Reshaping a nanobody against a DUF1610 zinc-ribbon protein

The target is a putative RNA-binding zinc-ribbon protein of the DUF1610 family, from Thermomonosporaceae. Its sequence, possibly a single domain, is: MQKQATTTRCASCGRPLRAASSVAAGRGPKCRAKVARQAREAARTRYAHKPQLVAKAEELLEAGGIVLVRGRVCRTVGSRGDQYLSHPDACNCRAGLRTRPYLCHHRIAADIYTAALGLAA

The starting binder is a 123-residue nanobody: QVQLVESGGGLAKPGGSLRLSCVATGTIISIWRMGWYRQAPGKDRELVAEIDFIGTTKYADSVKGRFTISRDDAKNAVYLQMSDLKSEDTAVYYCNIRPDYYTGDDDDDYSYWGQGTRVTVSS

Co-folded model of the target and the binder:
Amino acid sequence: MQKQATTTRCASCGRPLRAASSVAAGRGPKCRAKVARQAREAARTRYAHKPQLVAKAEELLEAGGIVLVRGRVCRTVGSRGDQYLSHPDACNCRAGLRTRPYLCHHRIAADIYTAALGLAA
Amino acid sequence: QVQLVESGGGLAKPGGSLRLSCVATGTIISIWRMGWYRQAPGKDRELVAEIDFIGTTKYADSVKGRFTISRDDAKNAVYLQMSDLKSEDTAVYYCNIRPDYYTGDDDDDYSYWGQGTRVTVSS
């Protein structure tokens, strides 16, 4: 059976994508890994004043405790199994519910995760 | 700080329409469950319409088929389109946001309210 006539191209390098997973992701596996690595490095720089939160965010990412919902909004899992909605700029965990919300590792994880998916503006 | 500002209230005739808006600052509206409530003089505040983080809506029976809640993530706003207005719709309308209920903790019942916008429906 012939492949579809239109060719999907990698958003990073422009090469044709043939594997279904690469077409769905919009990038080949090498470019996905490069974007993910760049997203982590950017987060370490951006949040250099809070390295313990970056470490917790990276731990959450490695554990698979984050999934995309819509846009840059993600569902994240707290250490006790609670679920939150997290965006790079806001989260509905306890830190985000305060009158003056403050940075939590869920926000950092959403920042890294969605940037690695190519969703950072 | 999280702030909600309602607008769009005013006078309407029975059968008329109004569109209420609620713009949020200090947060991203799409991480919240959003709602419109109303309070008529001498009555308790009641839910009118609600939209959750994935877009599922819920309406009071008294407004089903006449009111539509929606949101615009790009404008960080939630709306209430009110059609076929009736005199019993007269109230102060309040925008509200609250966390979803995945936390399970009663300490997580935080919410924010706007200052309200008045809707008057009279012949």

The target site spans strand residues such as R70, V73 and L85, a loop from H87 to C93, helical R94 and L97, and a loop from R98 to P101. Both chains are numbered sequentially, without an antibody scheme. Every structure and outcome here is computed rather than measured. Each mutant is built from and compared with the incumbent, the best design so far.

Do S30G, I54R and D100W hurt or help binding? They are predicted to hurt. W100 in CDR3 rests against target L85, which the aspartate only grazed, but R54 in CDR2 brings positive charge near target R75, and binder W32 loses its packing against target N92. Repulsion may contribute, as may glycine's flexibility in CDR1.

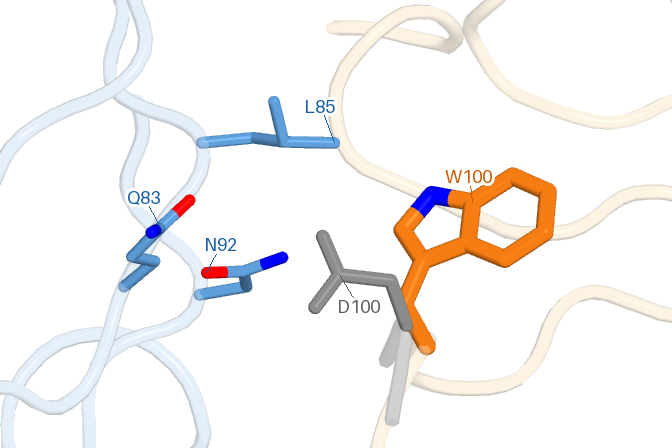
D100W beside target Q83, L85 and N92, with the old side chain gray, the new one orange and target residues blue. Throughout, dashed lines are the polar contacts of just the one model drawn; a bond that most other predictions lack is treated as absent in the text.

How do S30R, Y102S and D107E rate: helpful, harmful or neutral? Very harmful, by prediction. The mutant cannot be placed reliably on the target. Neither CDR3 residue had a steady contact, while S30 lay near target R70, so an arginine there might be crowded or repelled.

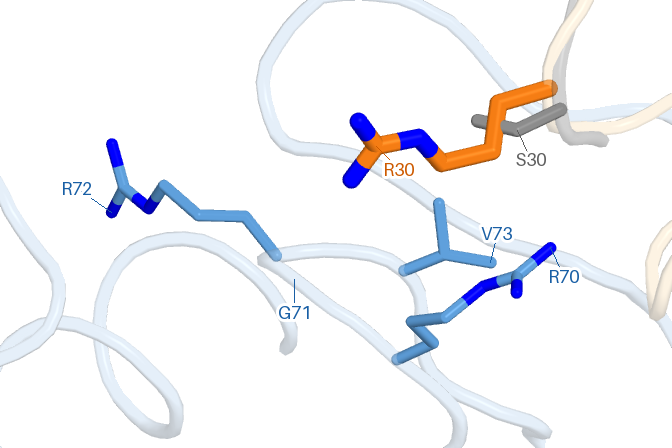
S30R beside target R70, G71, R72 and V73.

Do I28V, S30A and I31V improve or worsen binding? They improve predicted binding, and this mutant becomes the incumbent. In CDR1, V28 keeps the isoleucine's contacts with target H87, D89 and A90, while A30 stays peripheral. V31 trades packing against target V73 and N92 for S86, retaining its backbone hydrogen bond to N92. Binder V2, W32 and Y112 also gain contacts. Smaller side chains may seat the loop better, though no single replacement can be credited.

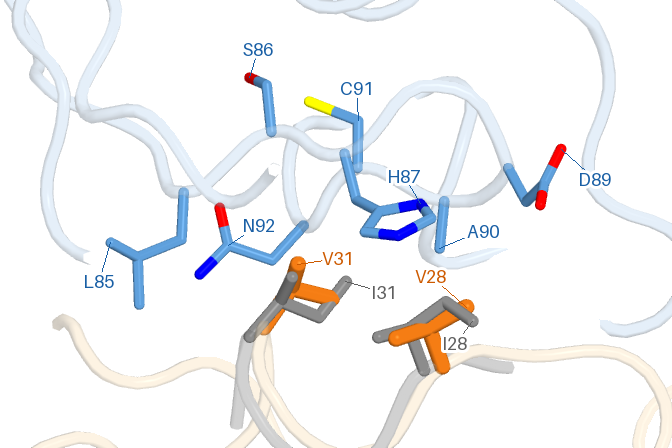
I31V and I28V beside target L85, S86, H87, D89, A90 and N92.

What is the binding consequence of F53W, Y101F and Y110L? A predicted decline. W53 in CDR2 and L110 in CDR3 keep their predecessors' partners. F101 lacks the tyrosine hydroxyl and loses the hydrogen bond to the backbone of target N92, a plausible cost. Binder Q1 also stops packing against target R100.

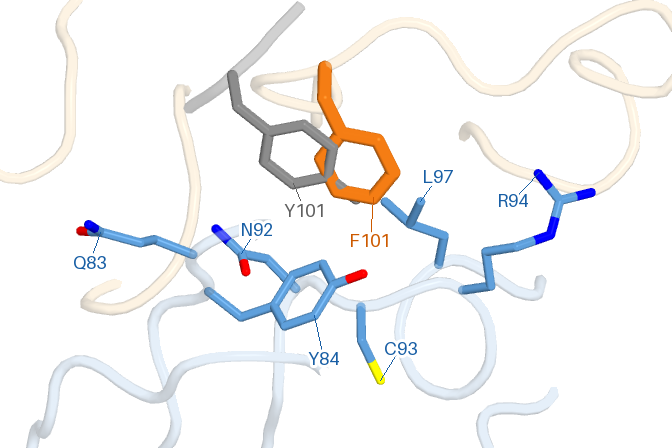
Y101F beside target Y84, N92, R94 and L97.

Do V31Q, W32N and F53Y hurt or help? In the prediction they hurt badly, leaving no dependable binding arrangement. V31 had nestled against target L85, S86, A90 and C91, and W32 against target N92, G96 and L97. Polar amides probably substitute poorly for that hydrophobic packing.

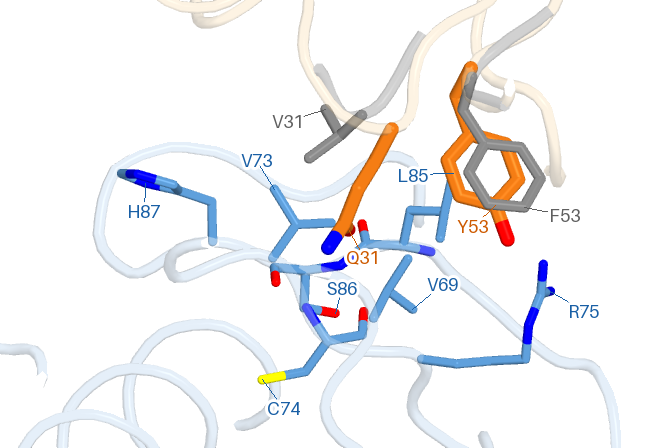
V31Q and F53Y, laid onto the incumbent's pose, near target V69, V73, R75 and L85.

How do I54L, D105Y and Y110E rate? Harmful to modelled binding. E110 exchanges packing against target L97 for a salt bridge to target R98, while L54 and Y105 only brush the surface. The binder shifts, gaining some contacts but losing those with target C91, R100 and P101. The new charge pair apparently does not compensate.

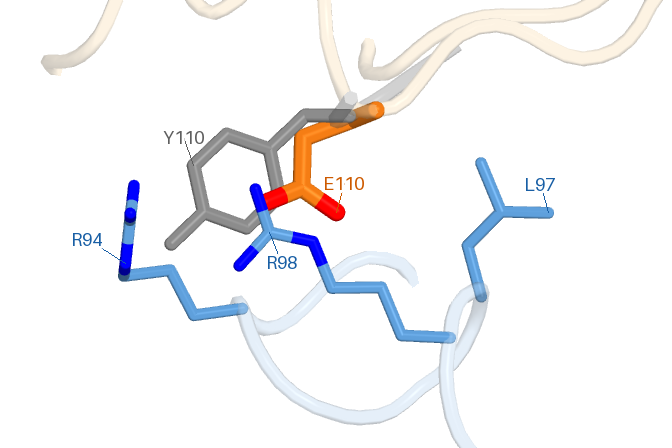
Y110E beside target R94, L97 and R98.

Do W32H, P99S and D100R improve or worsen binding? They greatly improve it in the prediction, and all three pass into the new incumbent. The smaller H32 keeps target N92 but releases G96 and L97, and S99 only skims L97. Binder R100 hydrogen-bonds to the backbone of target N92, a residue the aspartate scarcely reached. Binder Y101 gives up target Y84 and its own bond to N92 to lie against R94 and L97, while binder D109 gains a salt bridge to target R98. The replacements may jointly let CDR3 settle more favorably.

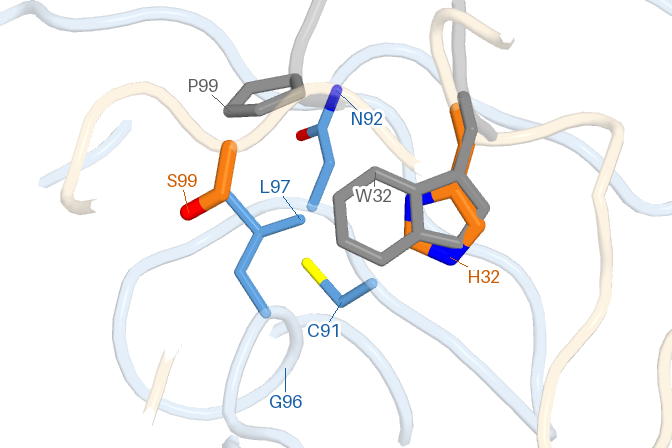
W32H and P99S beside target C91, N92, G96 and L97.

What follows from G26L, V28E and I97W? A steep predicted decline, with no trustworthy placement. E28 would put a negative charge where valine met target D89, suggesting repulsion. Binder G26 and I97 made only glancing contacts, and bulkier residues may not fit there.

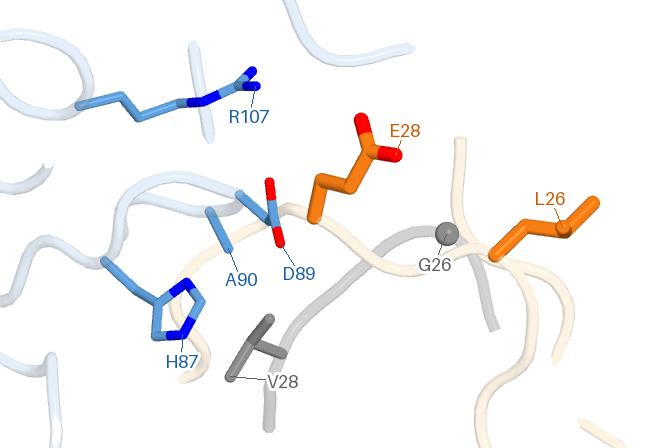
V28E and G26L, laid onto the incumbent's pose, near target H87, D89, A90 and R107.

Do V28F, Y110F and Y112H hurt or help? They are expected to hurt greatly. F28 loses target A90, F110 loses target R98, and H112 retains little of the contact with target T99. Binder R100 also loses its bond to target N92. A ring at position 28 may be too large, though the CDR3 changes could matter as much.

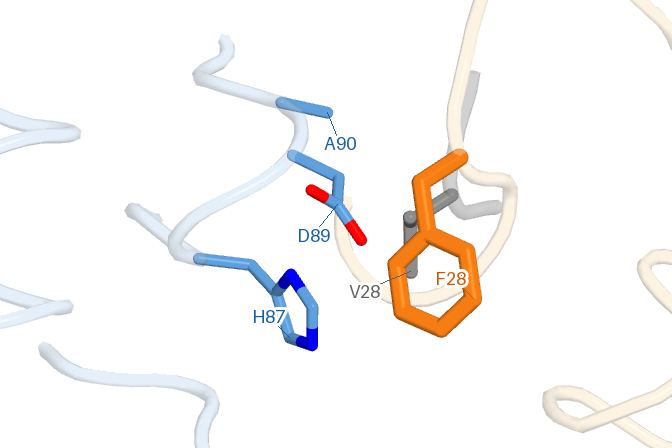
V28F beside target H87, D89 and A90.

How do F53V, Y101R and Y110H rate? Very harmful, as computed. V53 preserves the backbone bond to target R70 and contact with L85, so the trouble more likely lies in CDR3. R101 abandons target R94 and L97, perhaps repelled by the former. H110 loses target R98, and binder D109 loses its backbone pairing with target T99.

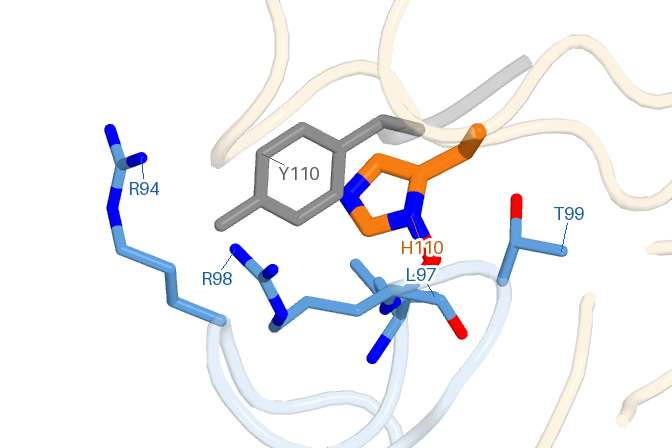
Y110H beside target R94, L97, R98 and T99.

Do V28Y, Y101N and Y110T improve or worsen binding? They sharply worsen predicted binding. Of valine's target partners, Y28 keeps only H87. N101 makes no lasting contact, and T110 hardly reaches target L97. Short polar side chains seem unable to cover the target's helix as the tyrosines did.

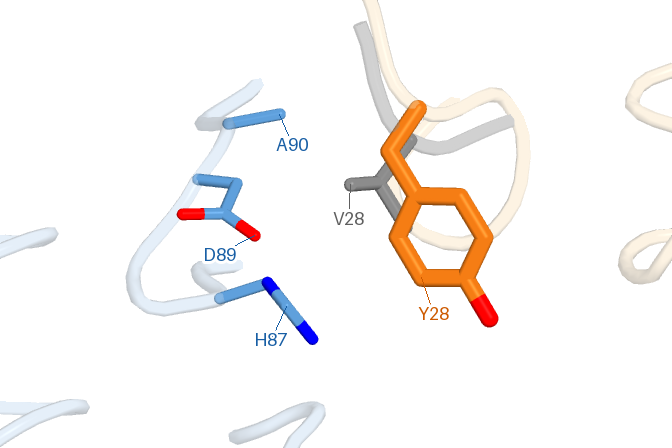
V28Y beside target H87, D89 and A90.

What is the consequence of V28I, S99L and D109E? A large predicted decline, with the binder's position left uncertain. I28 was accommodated in the starting design, which points tentatively to CDR3. Leucine adds bulk near target L97, and glutamate, despite keeping the charge, may be too long to preserve aspartate's bonds to target R98 and T99.

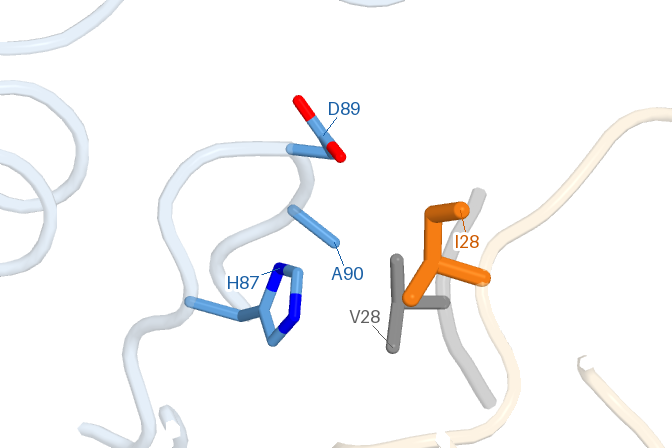
V28I beside target H87, D89 and A90.

Do V28F, D109N and Y110R hurt or help? They hurt modelled binding severely. F28 retains only target H87, and neither N109 nor R110 holds a steady contact. Removing a negative charge and adding a positive one beside target R98 plausibly drives this part of CDR3 away.

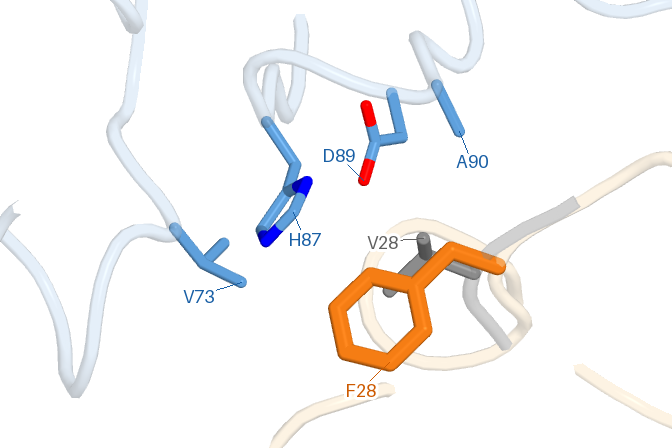
V28F beside target V73, H87, D89 and A90.

How do V31M, S111N and Y112F rate? Strongly harmful, by prediction. M31 loses target V73 and S86 and the backbone bond to N92, perhaps because its longer chain unseats CDR1. N111 and F112 lose touch with target T99, and binder D109 forfeits both its salt bridge and its backbone pairing.

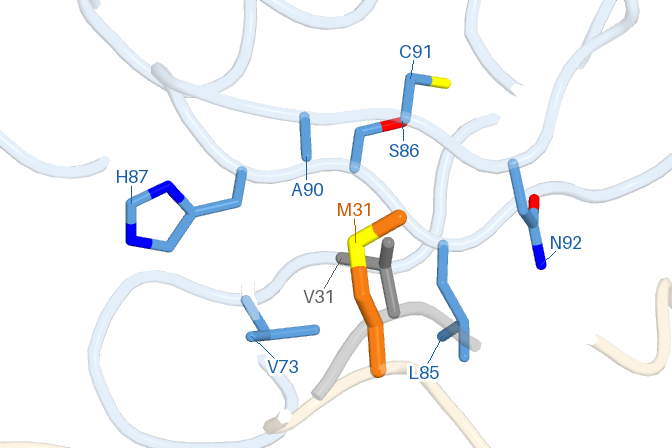
V31M beside target V73, L85, S86, A90, C91 and N92.

Do G26T, V28I and Y112E improve or worsen binding? They are predicted to worsen it greatly. No reliable complex emerges, so contacts cannot settle the cause. Threonine may restrict a CDR1 shape that glycine allows, and glutamate removes the ring that lay against target T99.

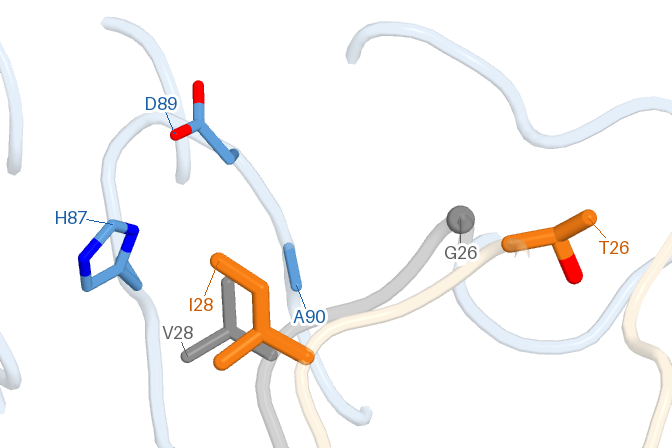
V28I and G26T, laid onto the incumbent's pose, near target H87, D89 and A90.

What follows from A30S, S99P and D108G? A large computed decline. These positions have little or no direct contact, yet binder Y101 loses target R94 and L97, and binder Y112 loses target T99. Proline served at position 99 in earlier incumbents, but it or the new glycine may disturb the present CDR3 conformation.

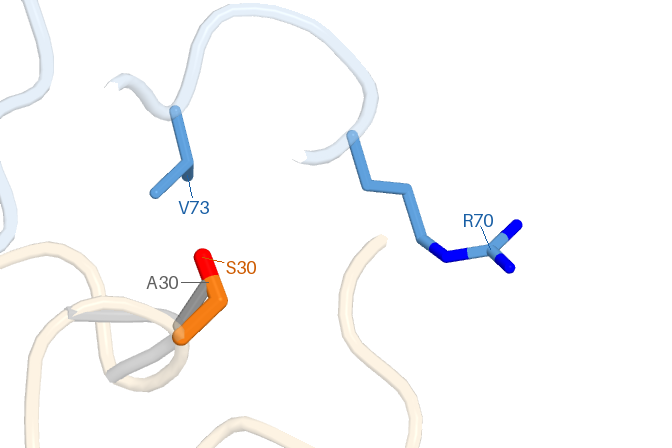
A30S beside target R70 and V73.

Do V31L, D109P and Y112F hurt or help? They hurt predicted binding heavily. L31 keeps valine's packing partners but loses the backbone bond to target N92, while F112 still meets target T99. P109 has neither a charge nor a backbone NH, which probably explains the lost bonds to target R98 and T99.

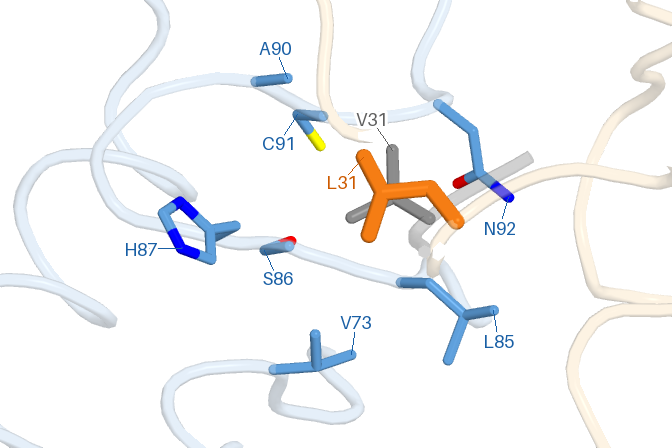
V31L beside target V73, L85, S86, A90, C91 and N92.

The best design overall carries I28V, S30A, I31V, W32H, P99S and D100R. Its interface is modelled with confidence, and it is predicted to bind far better than the start: QVQLVESGGGLAKPGGSLRLSCVATGTVIAVHRMGWYRQAPGKDRELVAEIDFIGTTKYADSVKGRFTISRDDAKNAVYLQMSDLKSEDTAVYYCNIRSRYYTGDDDDDYSYWGQGTRVTVSS

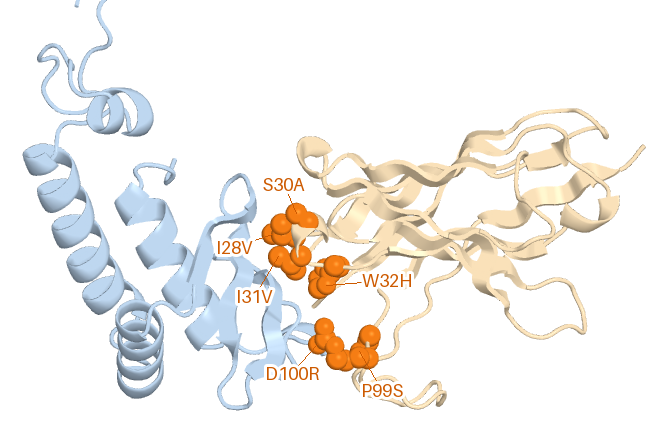
The final complex, with the target pale blue, the binder pale orange and side chains that differ from the start as orange spheres.

Because replacements always come in groups, the preferences at single positions are inferences. In CDR1, the predictions favor compact hydrophobic side chains: V28 against target H87, D89 and A90, and V31 among target V73, L85, S86, A90 and C91, with its backbone bonded to N92. Binder F53 and D73 hold target R70, while binder Q1 and V2 meet the target's T99 to P101 stretch.

The predictions also favor H32, S99 and R100 together, with the arginine reaching the backbone of target N92. CDR3 does best with tyrosines at 101, 110 and 112 covering target R94, L97, R98 and T99, and with aspartate at 109 bonding to target R98 and T99. They disfavor bulky or charged residues at binder position 28, longer side chains at 31, positive charges facing the target's arginines, and changes that disturb the backbone hydrogen bonds, even when the chemistry looks conservative.